A phenylalanine on a helix of the target, a sulfurtransferase from Candidatus Westeberhardia cardiocondylae, is the landmark of this site: all three CDR loops of the starting nanobody reach it. The structures and binding effects described here are model predictions, and none is an experimental finding.

Target sequence: MKSIKNVSVDSDGYLNNIFDWNKNIAIEIANCEGITLSEEHWKIINFFRSFYFHFNTLPSFRILVNKMLKEFENKKCNSCYLFYLFPGGPMKQAVKISGLPKQERCL

Starting nanobody, numbered sequentially rather than by an antibody scheme: DVQLQESGGGLVQAGGSLRLSCAASGSVDSFWAMGWWRQAPGKEREFVARISNAGNTVLADSVKGRFTISIDSAENTLALQMNRLKPEDTAVYYCFAIDWSNYWGQGTQVTVSS

Computed backbone of the complex, before any changes:
């Protein structure tokens, strides 16, 4: 079983190899970010990883918000709720927890 | 638990071709991606190619134009077609698959003689 101690990370804690990722790694990264992963977090993580492998790029913030509107079926689907889930920045923290390459800019 | 089994490795002359296959015990369509890494003697493992379950591919610069990766959903296999092989392509080739976990094969040896 892989843990963050046994995989390569950069100085900011991003995985260097996206193929080392698993659920335990995601939980460990989230804990370092002060986040306890909920079912809603896991749906967002699934979206980020599925999108990345399908399109070879990260989703934009607008794409993420639109996905939330479709996925959650309730009135929580706005940008404020994303910051509630990811207080340090939804694009930054979700990418890191999903084990995907660091986004250089743009949000 | 997913098991991956490579086949098709062997010895080939420079300029030749070889086709690697990887059989998966789980559905190849259920992974976010499958692909190949290789490790040459005395070197770190290096990425070769990957393919998403929707058919989008990424190849390492060193193999672009020579290697093709594909999934055959009917056969439930991943394939790597290697053309115009060079001695530098000599390595153990590992199949991988990824979803919520990582899965690796045992590797298959490819040797390209000059």
């Amino acid at each position: 079983m892989k843990s963050i101690k046994n995989v390569s990370v950069d100085s900011d804690g991003y995985l260097n190899n996206i193929f080392d990722w698993n659920k335990n790694i995601a939980i460990e990264i989230a804990n370092c970010e002060g986040i306890t992963l909920s079912e809603e977090h896991w749906k967002i993580i699934n979206f980020f990883r599925s999108f990345y492998f399908h399109f070879n790029t990260l989703p934009s913030f607008r794409i993420l918000v639109n996905k939330m509107l479709k996925e959650f079926e309730n009135k929580k689907c706005n940008s404020c709720y994303l910051f509630y889930l990811f207080p340090g920045g939804p694009m930054k923290q979700a990418v890191k927890i999903s084990g995907l390459p660091k986004q250089e800019r743009c949000l | 638990d997913v098991q991956l089994q490579e086949s098709g490795g062997g010895l080939v002359q420079a300029g030749g071709s070889l086709r690697l296959s990887c059989a998966a015990s789980g559905s190849v369509d259920s992974f976010w991606a499958m692909g190949w890494w290789r490790q040459a003697p005395g070197k770190e493992r290096e990425f070769v190619a990957r393919i998403s379950n929707a058919g989008n591919t990424v190849l390492a610069d060193s193999v672009k134009g020579r290697f093709t990766i594909s999934i055959d959903s009917a056969e439930n296999t991943l394939a790597l077609q290697m053309n115009r092989l060079k001695p530098e392509d000599t390595a153990v080739y590992y199949c991988f698959a990824i979803d919520w976990s990582n899965y690796w094969g045992q590797g298959t040896q490819v040797t390209v003689s000059s």

That landmark is the target's Phe53. Each design makes one or two swaps in the incumbent, the best binder so far, and is compared with it. Both chains have an Asn56, so watch which is meant.

Design 1 combines Ser52Arg in CDR2 with Asn102Tyr in CDR3. Ser52 grazes the target's Phe53 and His54, while Asn102 lies against its Phe19 and hydrogen-bonds to the backbone of Phe19 and Trp21. Introduced together, the swaps are predicted to impair binding severely. No reliable pose emerges. Crowding or lost hydrogen bonds could be responsible, and the swaps cannot be judged separately.

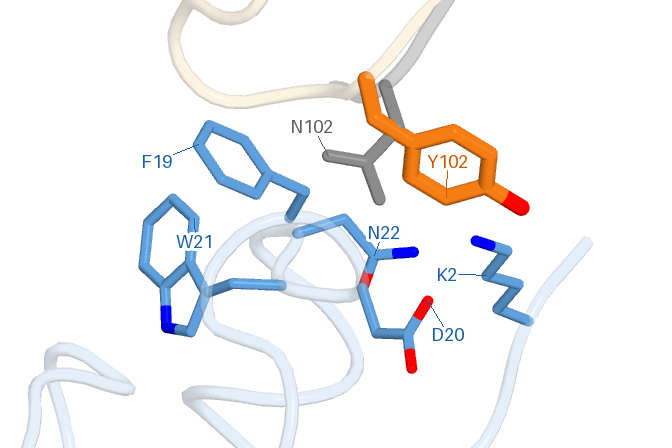
Asn102Tyr laid onto the earlier pose near target Phe19 and Trp21, with the old side chain gray, the new one orange and target residues blue. The close-ups each come from a single predicted structure, whose polar contacts are dashed; some don't hold up in repeat predictions, and the text doesn't count them.

Design 2 tries Arg50Asn in CDR2, where the arginine rests on the target's Phe53 and hydrogen-bonds to its Asn56. Predicted binding strength seems far lower than for the incumbent. The variant cannot be placed with confidence; asparagine is probably too short to serve both partners.

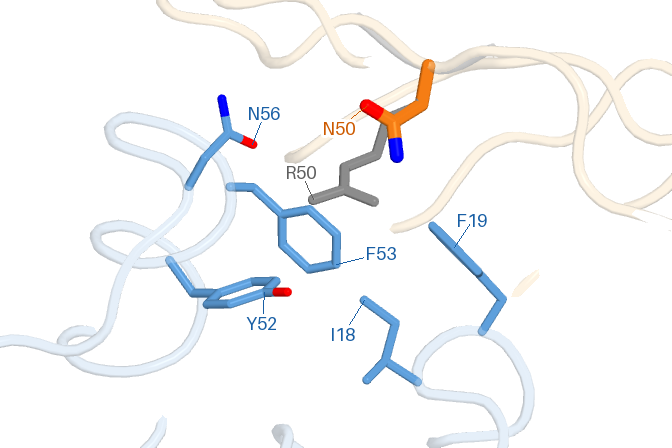
Arg50Asn laid onto the earlier pose near target Phe53 and Asn56.

Design 3 makes Trp32Leu in CDR1. The tryptophan contacts the target's Trp21, Asn46, Arg49, Ser50 and Phe53, hydrogen-bonding to Ser50. One would expect this variant to bind more weakly than the incumbent. Its pose is uncertain, but leucine presumably cannot replace the broad indole ring or its hydrogen-bond donor.

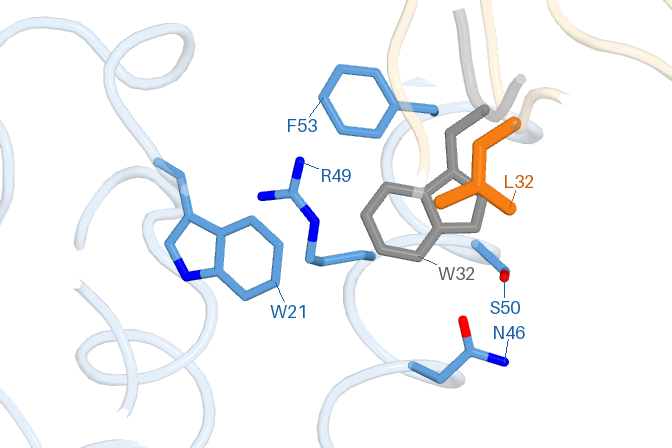
Trp32Leu with target Trp21, Asn46, Arg49, Ser50 and Phe53.

Design 4 pairs Ala33Leu in CDR1 with Ile98Leu in CDR3. Both original residues touch the target's Phe53, and Ile98 also meets its Phe19. The pair is expected to lower affinity sharply. No dependable pose results. Extra bulk at position 33 may crowd Phe53, although this design cannot assign blame.

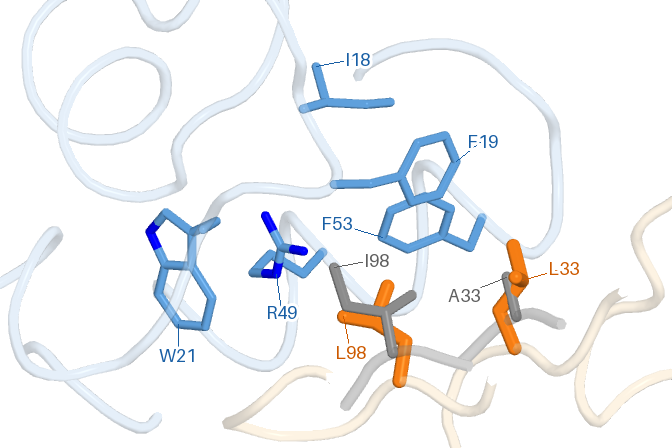
Ala33Leu and Ile98Leu with target Phe19, Trp21 and Phe53.

Design 5 combines Arg50Tyr and Ala54Gly in CDR2. Arg50 links the target's Phe53 and Asn56, and Ala54 sits against its His54. Predicted binding after these swaps: improved, tentatively. Tyr50 keeps both of arginine's partners and adds the target's Phe19, while Gly54 only brushes His54. The binder's Ser52 settles against Phe53, and the binder's Asn56 moves its hydrogen bond from the backbone of His54 to that of Phe53. A ring with a polar tip plausibly suits this aromatic patch, though the glycine may contribute. Both swaps enter the incumbent.

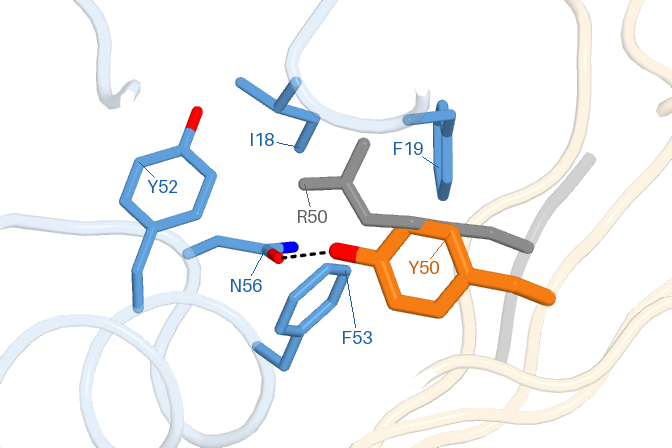
Arg50Tyr with target Phe19, Phe53 and Asn56.

Design 6 joins Trp32Tyr to Ser52Phe. Trp32 covers its usual patch, now hydrogen-bonding to the target's Asn46, and Ser52 touches the target's Phe53. In this binder, the swaps are predicted to impair binding greatly. There is no trustworthy pose to inspect. A smaller ring at 32 and a bulky residue at 52 are both suspects.

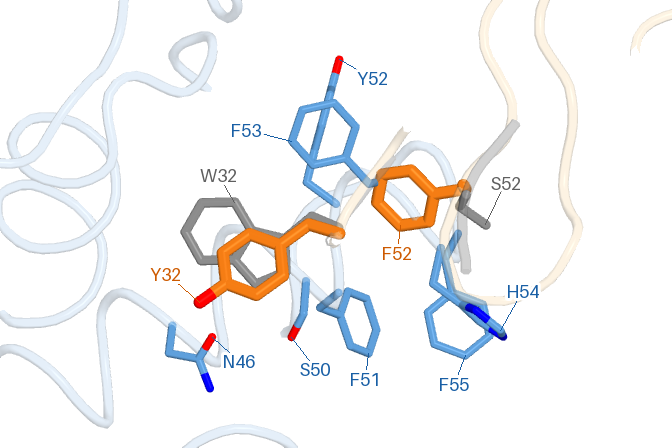
Trp32Tyr and Ser52Phe laid onto the earlier pose near target Asn46, Ser50, Phe53 and His54.

Design 7 makes Phe96Ile in CDR3, replacing a ring that leans on the target's Phe19. Modelled binding strength seems higher than for the incumbent. Yet Ile96 makes no consistent target contact, and the binder's Asn102 loses its hydrogen bond to the Trp21 backbone. The contacts do not explain the gain. Ile96 is carried forward.

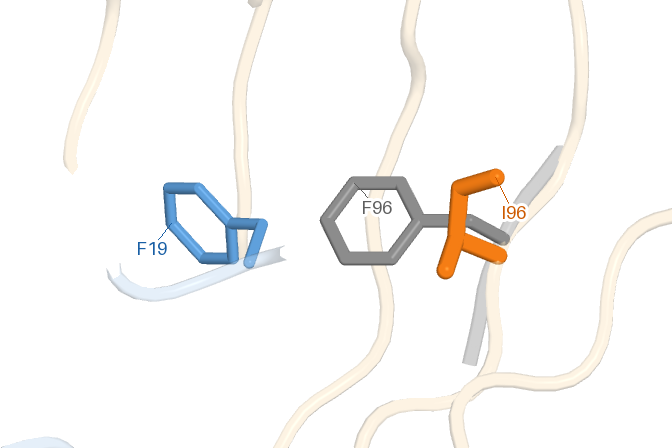
Phe96Ile with target Phe19.

Design 8 tests Asn56Ile in CDR2. The binder's asparagine hydrogen-bonds to the target's Phe53 backbone and lies against its His54. One would expect this variant to bind far more weakly. Ile56 touches the target's Asn56 instead. The binder's Ser52 picks up a bond to the Phe53 backbone, but its Tyr50 and Trp100 lose their hydrogen bonds. Removing the polar amide appears to unsettle the wider interface.

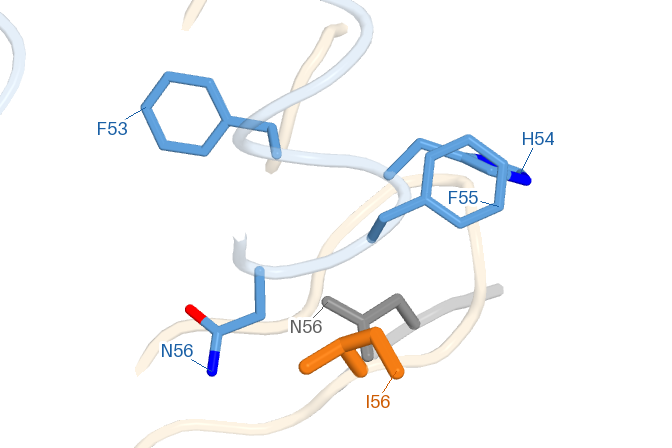
Asn56Ile with target Phe53, His54 and Asn56.

Design 9 combines Asn56Leu with Trp100Leu. The binder's Asn56 holds the target's Phe53 backbone and His54. Trp100, in CDR3, contacts the target's Trp21, Lys23, Trp42 and Asn46, with a backbone-to-backbone hydrogen bond to Lys23. These swaps are expected to lower affinity steeply. The model finds no convincing pose, and either loss might suffice.

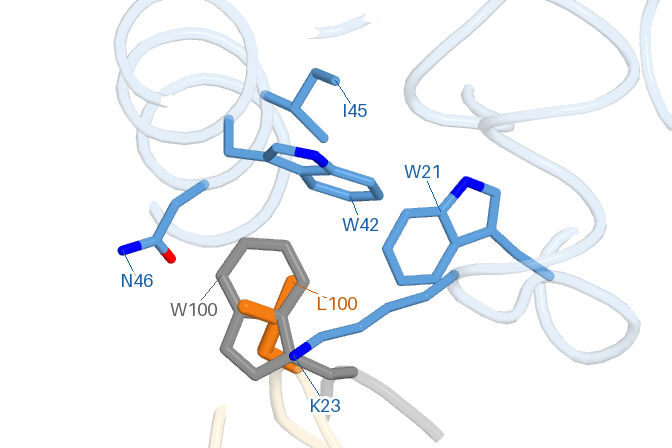
Trp100Leu with target Trp21, Lys23, Trp42 and Asn46.

Design 10 makes Trp100Glu alone, changing the residue that spans the target's Trp21, Lys23, Trp42 and Asn46. Predicted binding after this swap: greatly reduced, tentatively. Glu100 retains only Asn46, and the binder's Trp32 loses contact with Trp21 and Phe53. A small, charged side chain is probably a poor partner for the target's tryptophans.

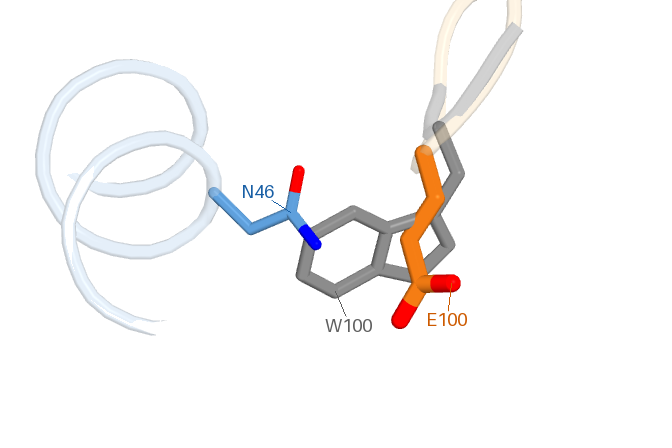
Trp100Glu with target Asn46, the old binder laid onto the new pose.

Design 11 tries Ser52Thr, adding a methyl group to a residue that touches the target's Phe53. In this binder, the swap is predicted to impair binding. Thr52 keeps that contact and gains a hydrogen bond to the Phe53 backbone, but the binder's Tyr50 leaves Phe53 and its Trp32 leaves Asn46. Space seems tight here, consistent with the earlier designs carrying arginine or phenylalanine.

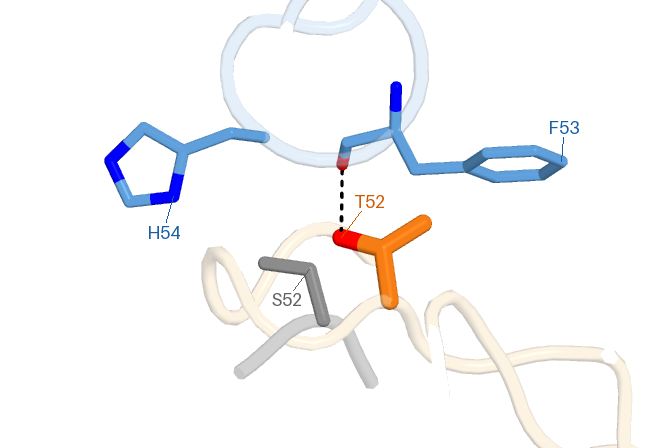
Ser52Thr with target Phe53 and His54.

Design 12 makes Val58Ala in CDR2, where valine just brushes the target's Asn56. Computed binding strength seems lower than for the incumbent. Ala58 has no lasting target contact, and the binder's Asn56 loses its bond to the Phe53 backbone. Valine may help hold the loop in position.

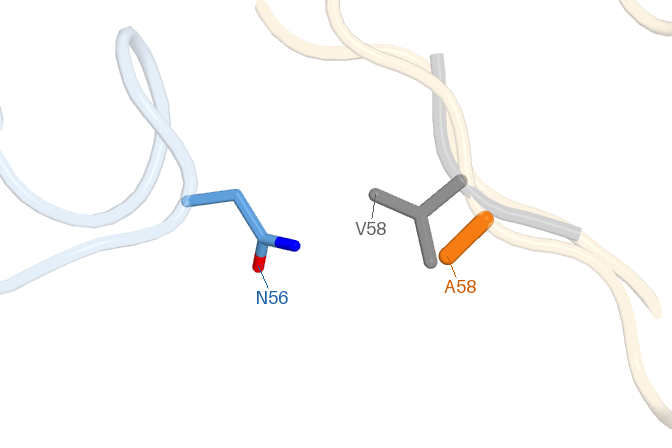
Val58Ala with target Asn56.

Design 13 tests Tyr50Phe. The tyrosine contacts the target's Phe19 and Phe53 and hydrogen-bonds to its Asn56. One would expect this variant to bind much more weakly. No secure pose is found. Since only the hydroxyl is removed, a polar tip appears important here.

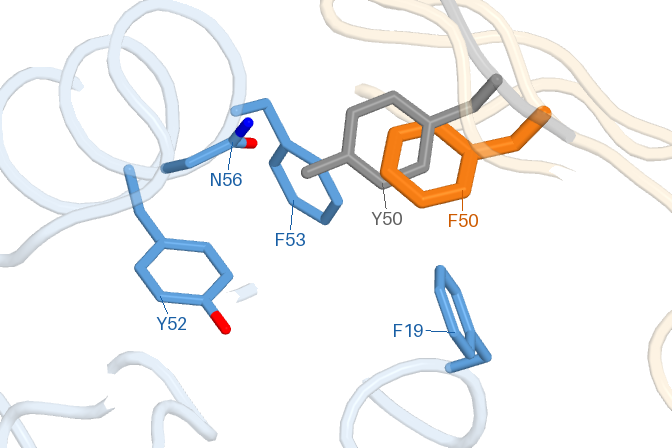
Tyr50Phe with target Phe19, Phe53 and Asn56.

Design 14 makes Ser101Tyr in CDR3, where serine makes only glancing contact with the target's Asn22. The swap is expected to raise affinity. Tyr101 lies against both Asn22 and Lys23, so its ring probably covers surface that serine cannot reach. This design becomes the incumbent.

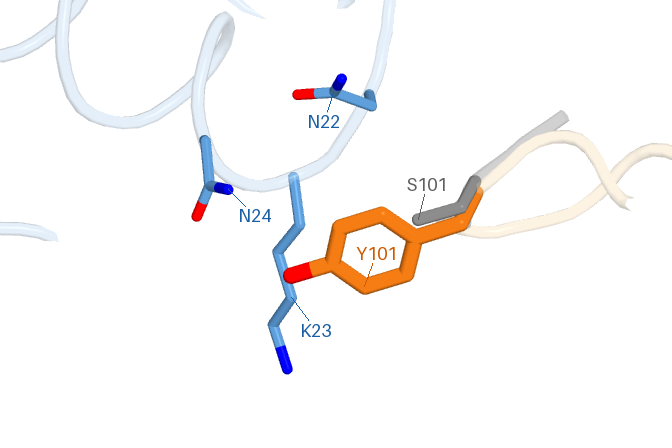
Ser101Tyr with target Asn22, Lys23 and Asn24.

Design 15 tries Gly55Lys, at a CDR2 position with no regular target contact. Predicted binding after this swap: about unchanged, tentatively. Lys55 also stays clear of the target, which likely explains the tolerance. Elsewhere, Tyr101 gains a hydrogen bond to the target's Asn24 and Tyr50 loses its bond to the target's Asn56. The incumbent keeps glycine.

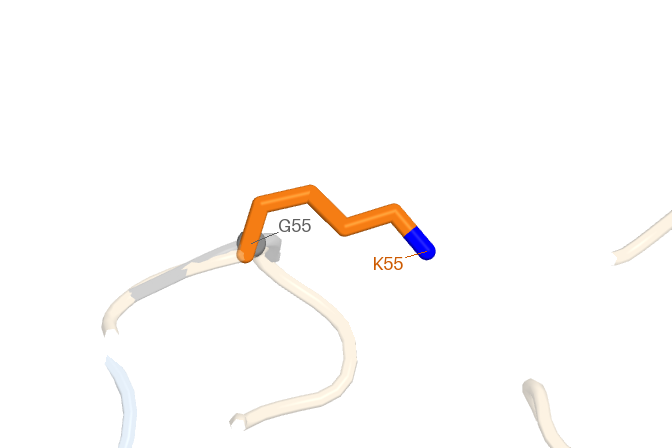
Gly55Lys, with no target residue close enough to be drawn.

Design 16 makes Tyr50Lys, replacing the residue that joins the target's Phe19, Phe53 and Asn56. In this binder, the swap is predicted to impair binding badly. Lys50 preserves the hydrogen bond but loses both aromatic partners, and the binder's Ser52 shifts from Phe53 to His54. Taken with the asparagine and phenylalanine variants, this suggests that position 50 needs both a flat packing surface and a polar tip, which tyrosine and arginine each offer.

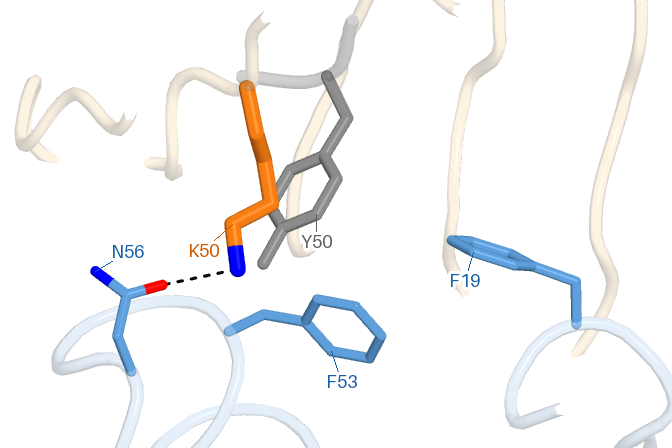
Tyr50Lys with target Phe19, Phe53 and Asn56.

Design 17 tests Ile98Leu alone, at the position touching the target's Phe19 and Phe53. Predicted binding strength seems roughly level with the incumbent. Leu98 keeps both contacts, so either aliphatic shape appears to fit. This points toward Ala33Leu as the trouble in design 4, although the background has since changed. Ile98 stays.

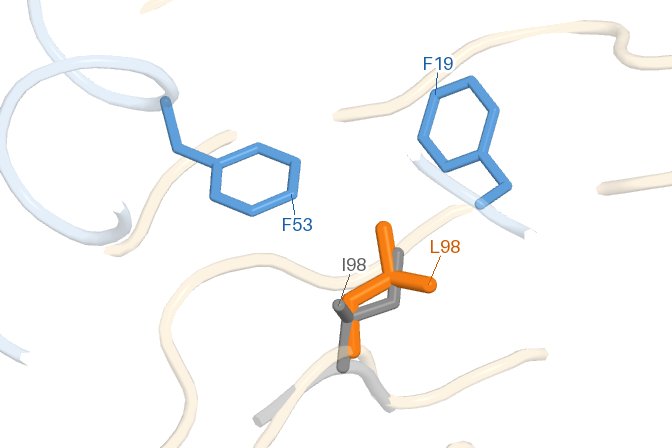
Ile98Leu with target Phe19 and Phe53.

Design 18 makes Tyr101Leu, exchanging the ring that rests on the target's Asn22 and Lys23. One would expect this variant to bind far more weakly than the incumbent. Leu101 abandons both and touches the target's Met1. Hydrophobic bulk alone seems a poor match for this polar patch.

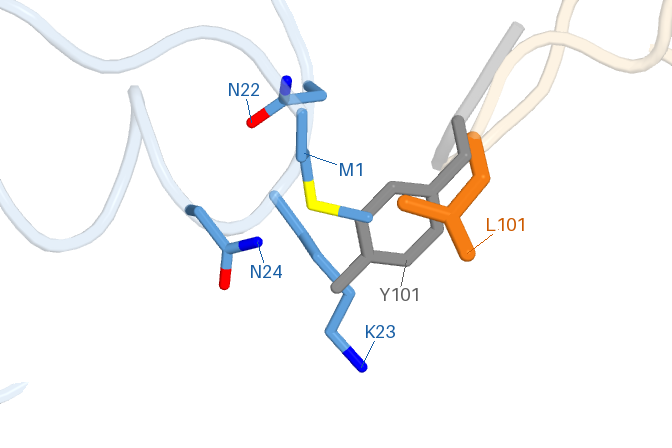
Tyr101Leu with target Met1, Asn22 and Lys23.

Design 19 makes Asn56Leu alone. The binder's asparagine lies against the target's His54 and hydrogen-bonds to its Phe53 backbone and its Asn56. The swap is expected to lower affinity markedly. Leu56 merely touches the target's Asn56, while the binder's Trp32 leaves Asn46 and its Tyr50 leaves Phe53. As with isoleucine, the likely cause is a side chain unable to hydrogen-bond.

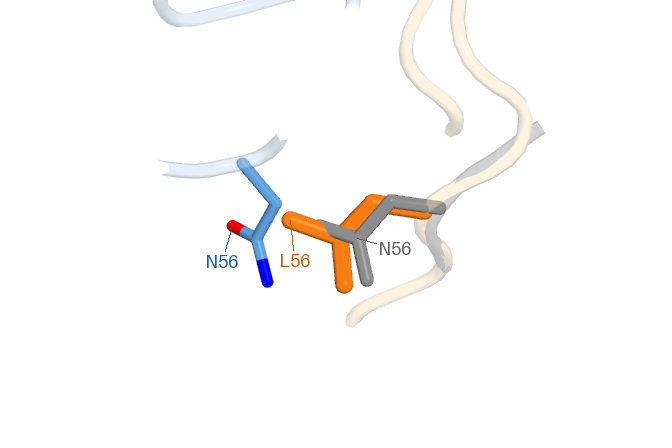
Asn56Leu with target Asn56, the old binder laid onto the new pose.

The best binder overall is design 14, carrying Arg50Tyr, Ala54Gly, Phe96Ile and Ser101Tyr. It is predicted to bind far better than the starting nanobody, with a confidently modelled interface.

Final sequence: DVQLQESGGGLVQAGGSLRLSCAASGSVDSFWAMGWWRQAPGKEREFVAYISNGGNTVLADSVKGRFTISIDSAENTLALQMNRLKPEDTAVYYCIAIDWYNYWGQGTQVTVSS

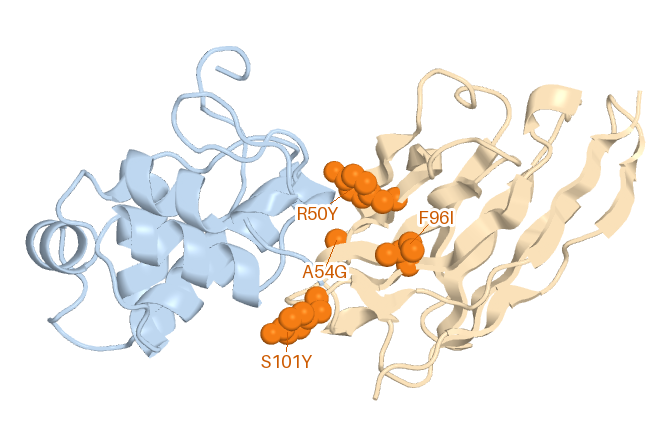
The final complex, with the target pale blue, the binder pale orange and side chains that differ from the start as orange spheres.

For this target, the predictions favor covering its aromatic residues while satisfying the polar groups beside them. The binder's Trp32 and Trp100 provide broad rings around the target's Trp21 and Asn46. Tyrosine at binder position 50 and isoleucine or leucine at 98 engage the target's Phe19 and Phe53. Asparagine at binder position 56 supplies hydrogen bonds, and tyrosine at 101 extends the interface over the target's Asn22 and Lys23. Valine is preferred to alanine at 58, and isoleucine to phenylalanine at 96, the latter for unclear reasons.

The predictions weigh against shrinking either tryptophan, giving up the ring or hydroxyl of Tyr50, making position 56 hydrophobic, putting leucine at 101, and enlarging Ser52 or, less certainly, Ala33.